The target is the transcriptional repressor SmtB from Chloroflexota.

Target sequence: MAKDKVTPAVASDLANLFDALSDPTRILIISALLDGEVGVSELVERLGLTKSAVSHQLRGLRDKRLIRTRKQGRNVFVCLDDDHVIELFKRGLDHVLHG

Starting minibinder sequence: SAADRLMDEFAEKVDAMLEAYKGLDEEEKAEMRASFTRVVREFLEKAVRRGLKIDWNELFDMLMYWRDEFDLSEESFAEVMRMAEEAKAEQEAQ

This is the structural model for those sequences.
Amino acid sequence: MAKDKVTPAVASDLANLFDALSDPTRILIISALLDGEVGVSELVERLGLTKSAVSHQLRGLRDKRLIRTRKQGRNVFVCLDDDHVIELFKRGLDHVLHG
Amino acid sequence: SAADRLMDEFAEKVDAMLEAYKGLDEEEKAEMRASFTRVVREFLEKAVRRGLKIDWNELFDMLMYWRDEFDLSEESFAEVMRMAEEAKAEQEAQ
């Protein structure tokens, strides 16, 4: 293990990353984003939640740097922030589905 | 349409404010947040006055995006949303 790289600050950051993923709604949001950008309104429709509830979860995920948003004209899009998040999620998903 | 042009002009104006916002100190940022609220109010008043059919989903999405980018407090954002909901209700009553 890379013990010298896991300082108390890094341990806290890593714990926060896993904590951010410990919500089923956040997992569903991440799942919806695996194949690329999704518009905010489309995401709300897919999840069957209120816009307020999705917006709250998106702010939490953005604060943890798991997603980012961008605006193009009047349209707002959400995507996963980097490939490491995607890999982590897919690894966890594979474990749950296949043991 | 006239609604689309008004929305585009509004969005471009606020996006320009956001670019300026990034270079400001905290006192200037607070002033810019107040200006943002005023610009939203002026847009909503104009849209209602002209009877324009605004795409409210697009507006609410942009307002949520700008909430995060301007670091709006919950109180300030609640005021912005109240204004938008009132304008939407007024449009729907027409």

All structures and binding changes described here are computational predictions, not measurements.

## E58S, M62Y and R67T

What happens when the binder's third helix takes E58S, M62Y and R67T together?

The variant is predicted to bind far worse than the starting design, which is kept. Originally, binder E58 forms a salt bridge with target R74, binder M62 rests against target K71 and R74, and binder R67 hydrogen-bonds to target S55 while lying near the like-charged R59. The variant cannot be placed reliably on the target, and no single swap can be blamed.

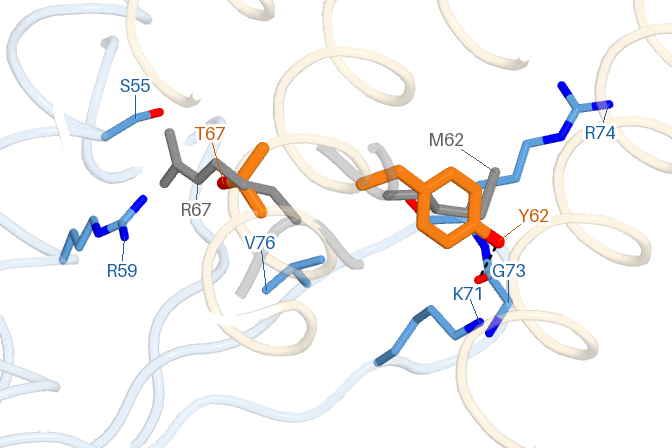
M62Y and R67T near target S55, R59, K71 and R74, with old side chains gray, new ones orange and target residues blue. In every panel, a dashed line is a polar contact in that particular model; some don't hold up in repeat predictions, and the text doesn't count them.

## A11S

What does A11S do in the binder's first helix?

Predicted binding is better, making this the best design so far. The alanine only grazes target K71 and R74, whereas the serine hydrogen-bonds to target K71 and the backbone of G73. A small hydroxyl probably suits this spot because it reaches polar partners while adding little bulk. Binder D15 also gains packing against target K71.

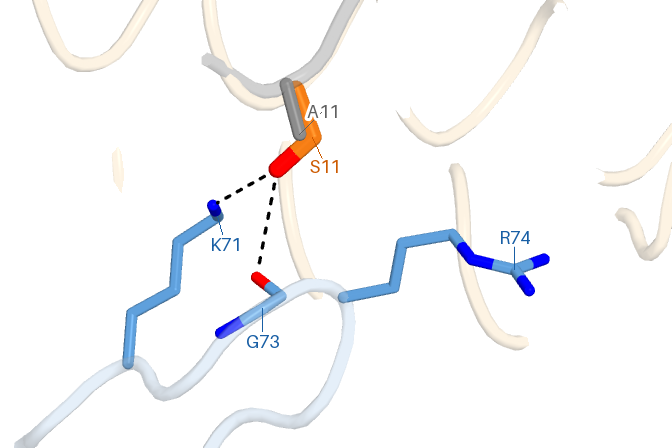
A11S beside target K71, G73 and R74.

## D15W

How does D15W, one turn along the same helix, fare?

It is predicted to bind far worse and is dropped. Binder D15 lies against target K71 and forms a salt bridge with it. With tryptophan, no dependable bound arrangement emerges. The missing negative charge is a plausible cause, though the large ring may also be hard to accommodate.

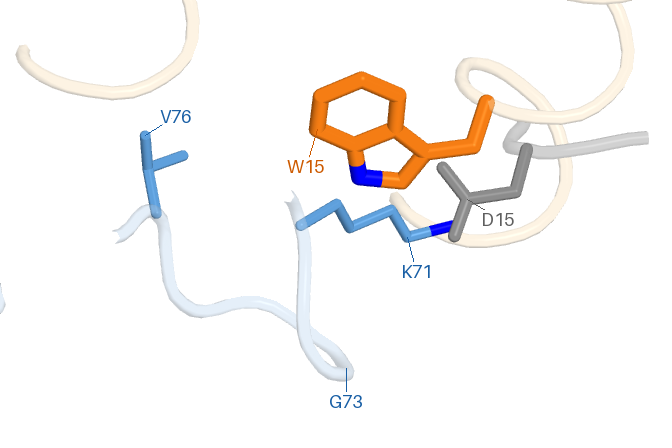
D15W with target K71, G73 and V76.

## L44V, F60D and D61M

What comes of combining L44V in the binder's second helix with F60D and D61M in its third?

This variant is predicted to bind better, and all three swaps join A11S in the best design so far. Binder position 44 has no lasting target contact before or after, and F60D gives up packing on target K51. Binder D61 touches target V40 and V76 and has polar links to S41 and K51; the methionine instead lies against target V40, S55, L58 and V76.

The binder also shifts, with its D55 now pairing with target K51 and its M64 moving from target S55 to R59 and R62. Methionine plausibly suits the largely nonpolar patch better than aspartate, but its contribution is not isolated.

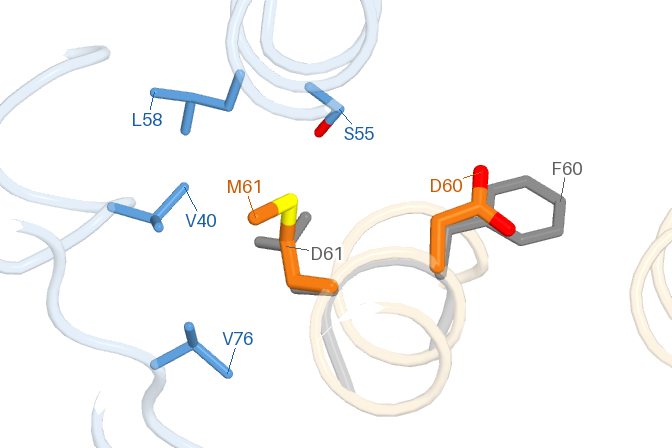
D61M and F60D near target V40, S55, L58 and V76, with the old binder laid onto the new pose.

## D4K, M62Q and F77H

How does the binder respond to D4K, M62Q and F77H?

Its predicted binding is much worse, so none is kept. D4K turns a salt bridge with target R74 into a meeting of positive charges. Binder Q62 stays against target K71 and R74 and adds a hydrogen bond to K71, while F77H, in the fourth helix, loses packing on target R59. Repulsion and lost packing may both contribute.

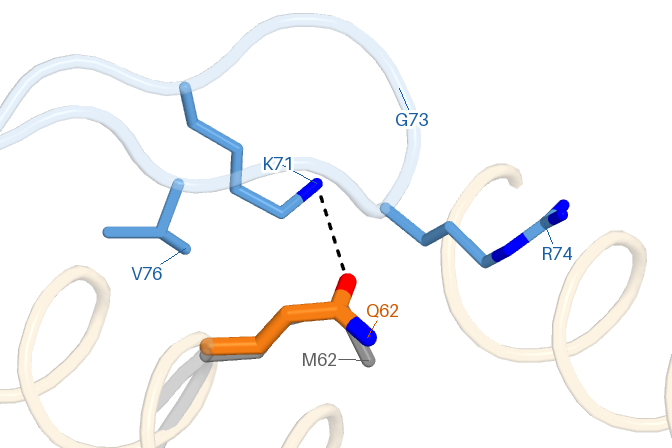
M62Q among target K71, G73, R74 and V76.

## M62F

What if the binder takes M62F alone?

It is predicted to bind about as well, and methionine stays. The phenylalanine preserves the contacts with target K71 and R74 and also reaches V76. The position seems to accept either nonpolar side chain, and the extra contact brings no clear advantage.

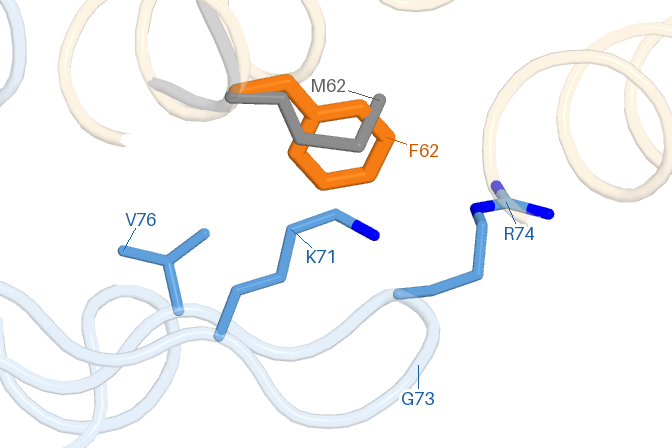
M62F next to target K71, G73, R74 and V76.

## E58D, M62I and D68A

Where do E58D, M62I and D68A, all in the third helix, leave the binder?

They leave it predicted to bind far worse, and are discarded. In the best design so far, binder E58 and D68 form salt bridges with target R74 and R62, respectively, and binder M62 leans on target K71 and R74. The swaps shorten one acid, remove another and put a branched side chain between them. Any of these could matter, but the variant's placement is too uncertain to say.

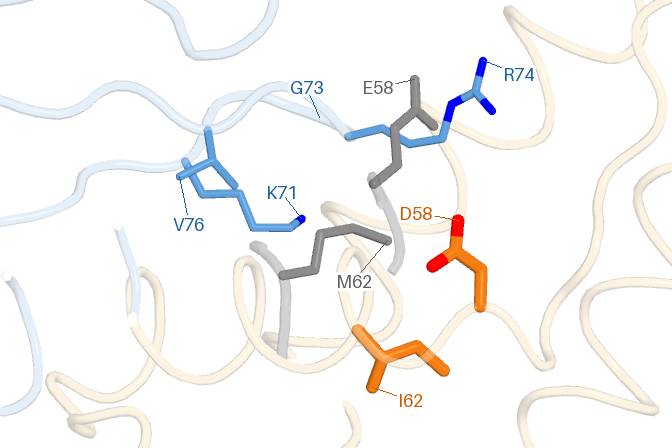
M62I and E58D laid onto the earlier design's pose, near target K71, R74 and V76.

## D15M, E58T and R67I

What follows when D15M, E58T and R67I replace charged binder residues with neutral ones?

The variant is predicted to bind much worse and is set aside. Binder M15 and T58 still touch target K71 and R74, respectively, but without the salt bridges. Binder R67 pairs with target D63, despite the nearby positive R62, whereas isoleucine only brushes that arginine. Binder S11 also loses its hydrogen bond to target G73. Taken together, this suggests that packing is a poor substitute for these charge pairs.

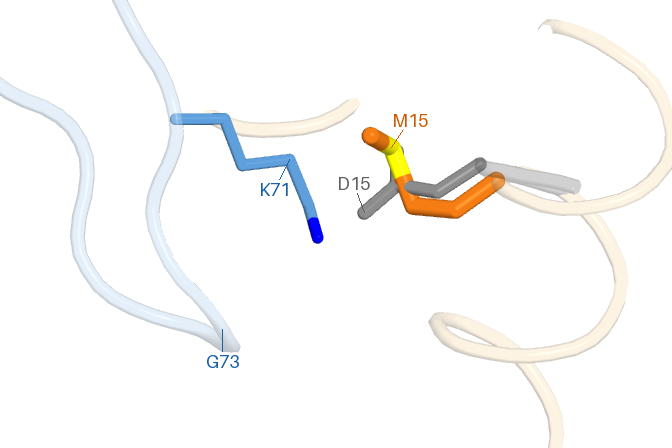
D15M beside target K71 and G73.

## W66D

What is the effect of W66D in the binder's third helix?

Predicted binding is far worse, so tryptophan remains. Binder W66 lies against target K71, while the aspartate forms a salt bridge with target K51 in a different binding arrangement. The ring may help hold the original orientation, a role the new charge pair apparently cannot make up for.

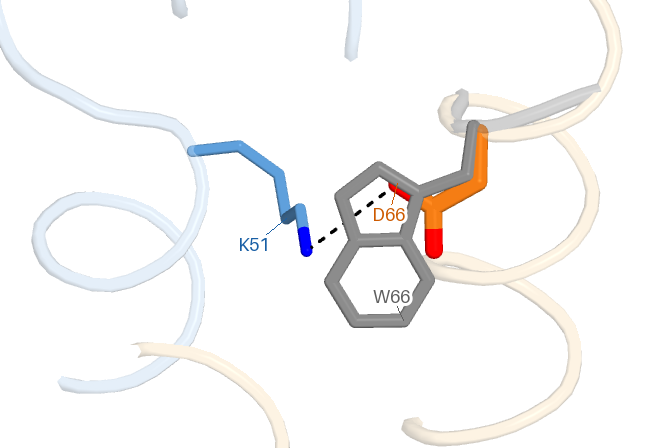
W66D and target K51, with the old binder laid onto the new pose.

## D15F

How does the first helix take to D15F?

This swap is predicted to make binding far worse and is not retained. Phenylalanine cannot reproduce the salt bridge from binder D15 to target K71, and the variant has no trustworthy docked structure. Tryptophan fares similarly, as does methionine alongside other swaps, which points to a preference for a small, acidic side chain here.

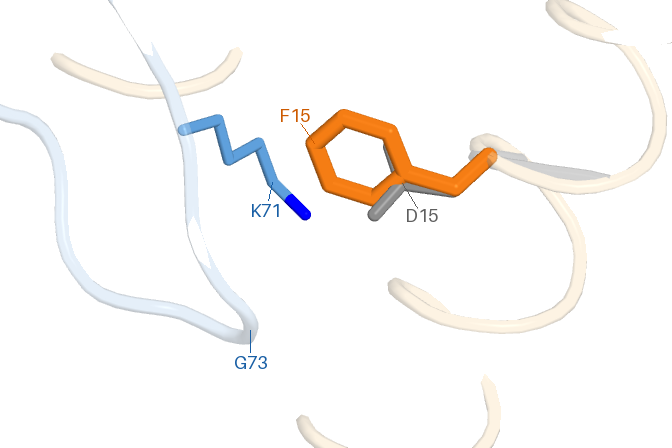
D15F laid onto the earlier design's pose, beside target K71 and G73.

## N57F

What does N57F change in the binder's third helix?

The variant is predicted to bind better and becomes the best design so far. The asparagine touches only target K51, but the phenylalanine spreads across target V40, V44, K51, V54 and S55. Valines and the hydrocarbon stem of a lysine offer a nonpolar surface, and covering it probably explains the gain. Nearby, binder M64 takes over from M61 in contacting target L58.

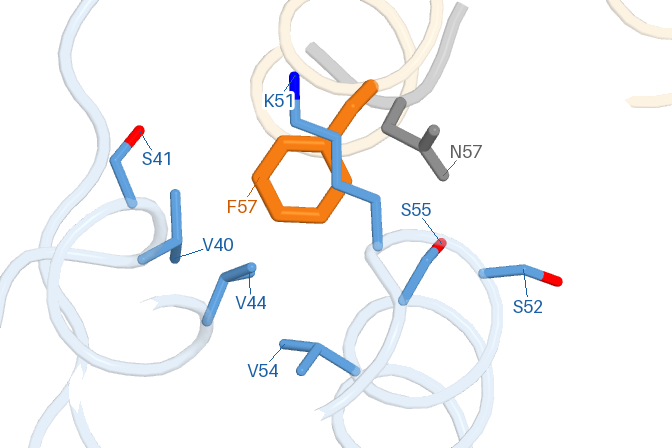
N57F with target V40, V44, K51, V54 and S55.

## M7G

Does M7G, in the binder's first helix, alter the prediction?

Predicted binding is essentially unchanged, and the swap is not adopted. Binder M7 rests on target R74, which glycine hardly reaches. Binder E58 gains packing on that arginine, perhaps compensating. The salt bridge between binder D55 and target K51 also disappears without an evident net cost.

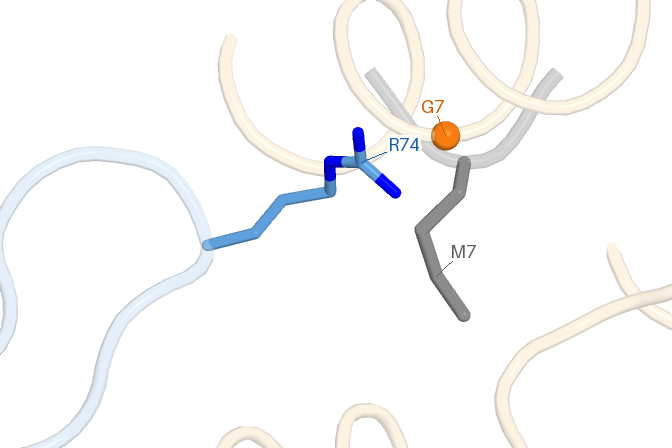
M7G beside target R74.

## M7Y

And what about M7Y at the same position?

It is predicted to bind worse, so methionine stays. Tyrosine still contacts target R74, but binder S11 loses its hydrogen bond to target K71, and binder W66 no longer rests on that lysine. These losses may outweigh the contacts gained with target R74 and V76. Binder D55 loses its salt bridge too, a less likely explanation because M7G tolerates that loss.

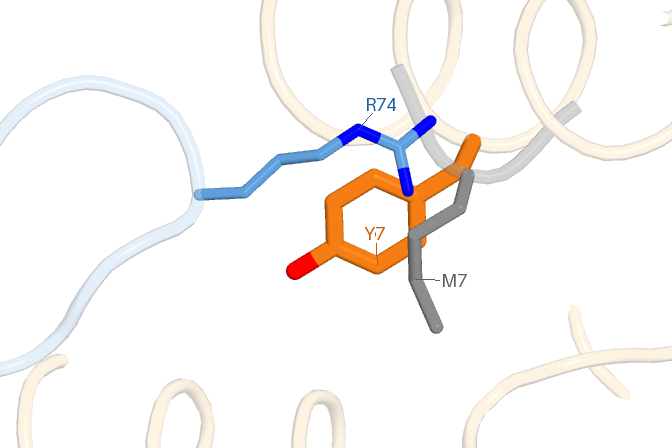
M7Y next to target R74.

## K29R

Does K29R in the binder's second helix make a difference?

The variant is predicted to bind about the same, and lysine is retained. Neither side chain makes sustained contact with the target, and both are positive, so the swap presumably leaves the interface undisturbed.

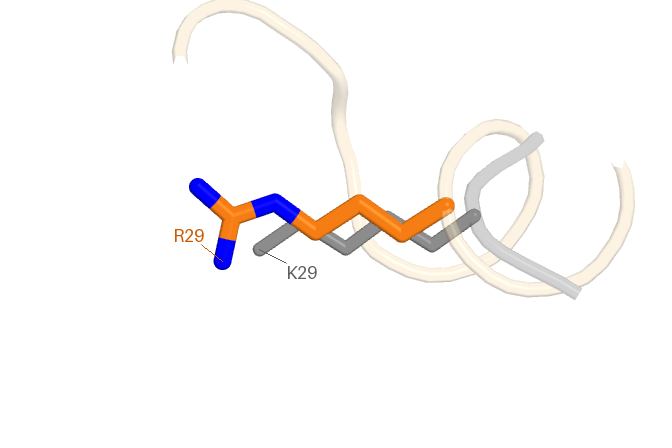
K29R, with no target residue close enough to be drawn.

## F57Y, E58Y and M62D

How do F57Y, E58Y and M62D work together in the binder's third helix?

Binding is predicted to be far worse, and the best design so far stands. The swaps add a hydroxyl to the ring covering the target's valines, remove the acid paired with target R74, and put a short, charged side chain where methionine meets target K71 and R74. Each could be costly, but without a reliable bound structure the new contacts are unknown.

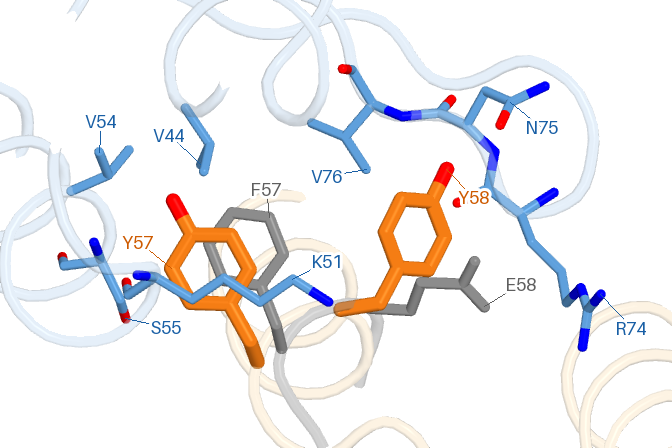
F57Y and E58Y laid onto the earlier design's pose, near target V44, K51, V54 and R74.

## M7Q, D55Y and F57G

What results from giving the binder M7Q, D55Y and F57G?

This variant is predicted to bind much worse and is not carried forward. Beforehand, binder M7 touches target R74, binder loop residue D55 pairs with target K51, and binder F57 covers the target's valine patch. Where the variant sits is unclear. Losing the ring is a reasonable suspect, given the gain from N57F alone, though the other swaps may contribute.

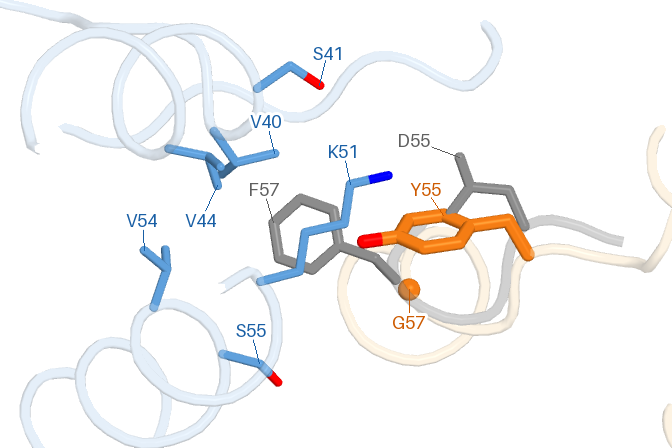
F57G and D55Y laid onto the earlier design's pose, near target V40, V44, K51 and V54.

## The best design overall

Which design comes out ahead?

It carries A11S, L44V, N57F, F60D and D61M, and is predicted to bind far better than the starting design, with a confidently modelled interface.

Final sequence: SAADRLMDEFSEKVDAMLEAYKGLDEEEKAEMRASFTRVVREFVEKAVRRGLKIDWFELDMMLMYWRDEFDLSEESFAEVMRMAEEAKAEQEAQ

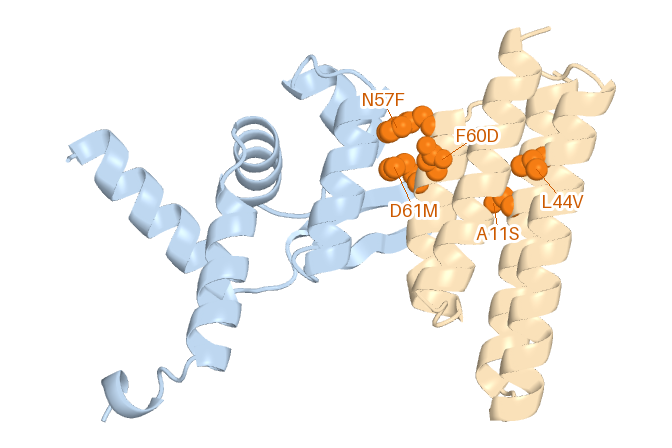
The whole final complex, with the target pale blue, the binder pale orange and side chains that differ from the start as orange spheres.

## What the target wants

What should a binder offer this surface?

The predictions favor nonpolar side chains against the target's helices. Binder F57 covers the patch around target V40, V44 and V54, the best-supported packing gain. Binder M61, introduced alongside other swaps, meets target V40 and V76, while binder M64 and F77 lie against target R59.

Around the target's positive residues, they favor acids supported by packing. Binder D4, D8 and E58 pair with target R74, and binder D68 with target R62, beside the reversed pair of binder R67 and target D63. Target K71 receives a salt bridge from binder D15, a hydrogen bond from the small S11, and packing from M62, Y65 and W66. Binder position 62 also accepts phenylalanine, and position 7 can do without a side chain.

The predictions argue against aromatic rings at binder position 15, aspartate at 66 and tyrosine at 7. Combinations that remove the acids facing the target's arginines or replace binder F57 also fare poorly, although the individual costs remain unresolved.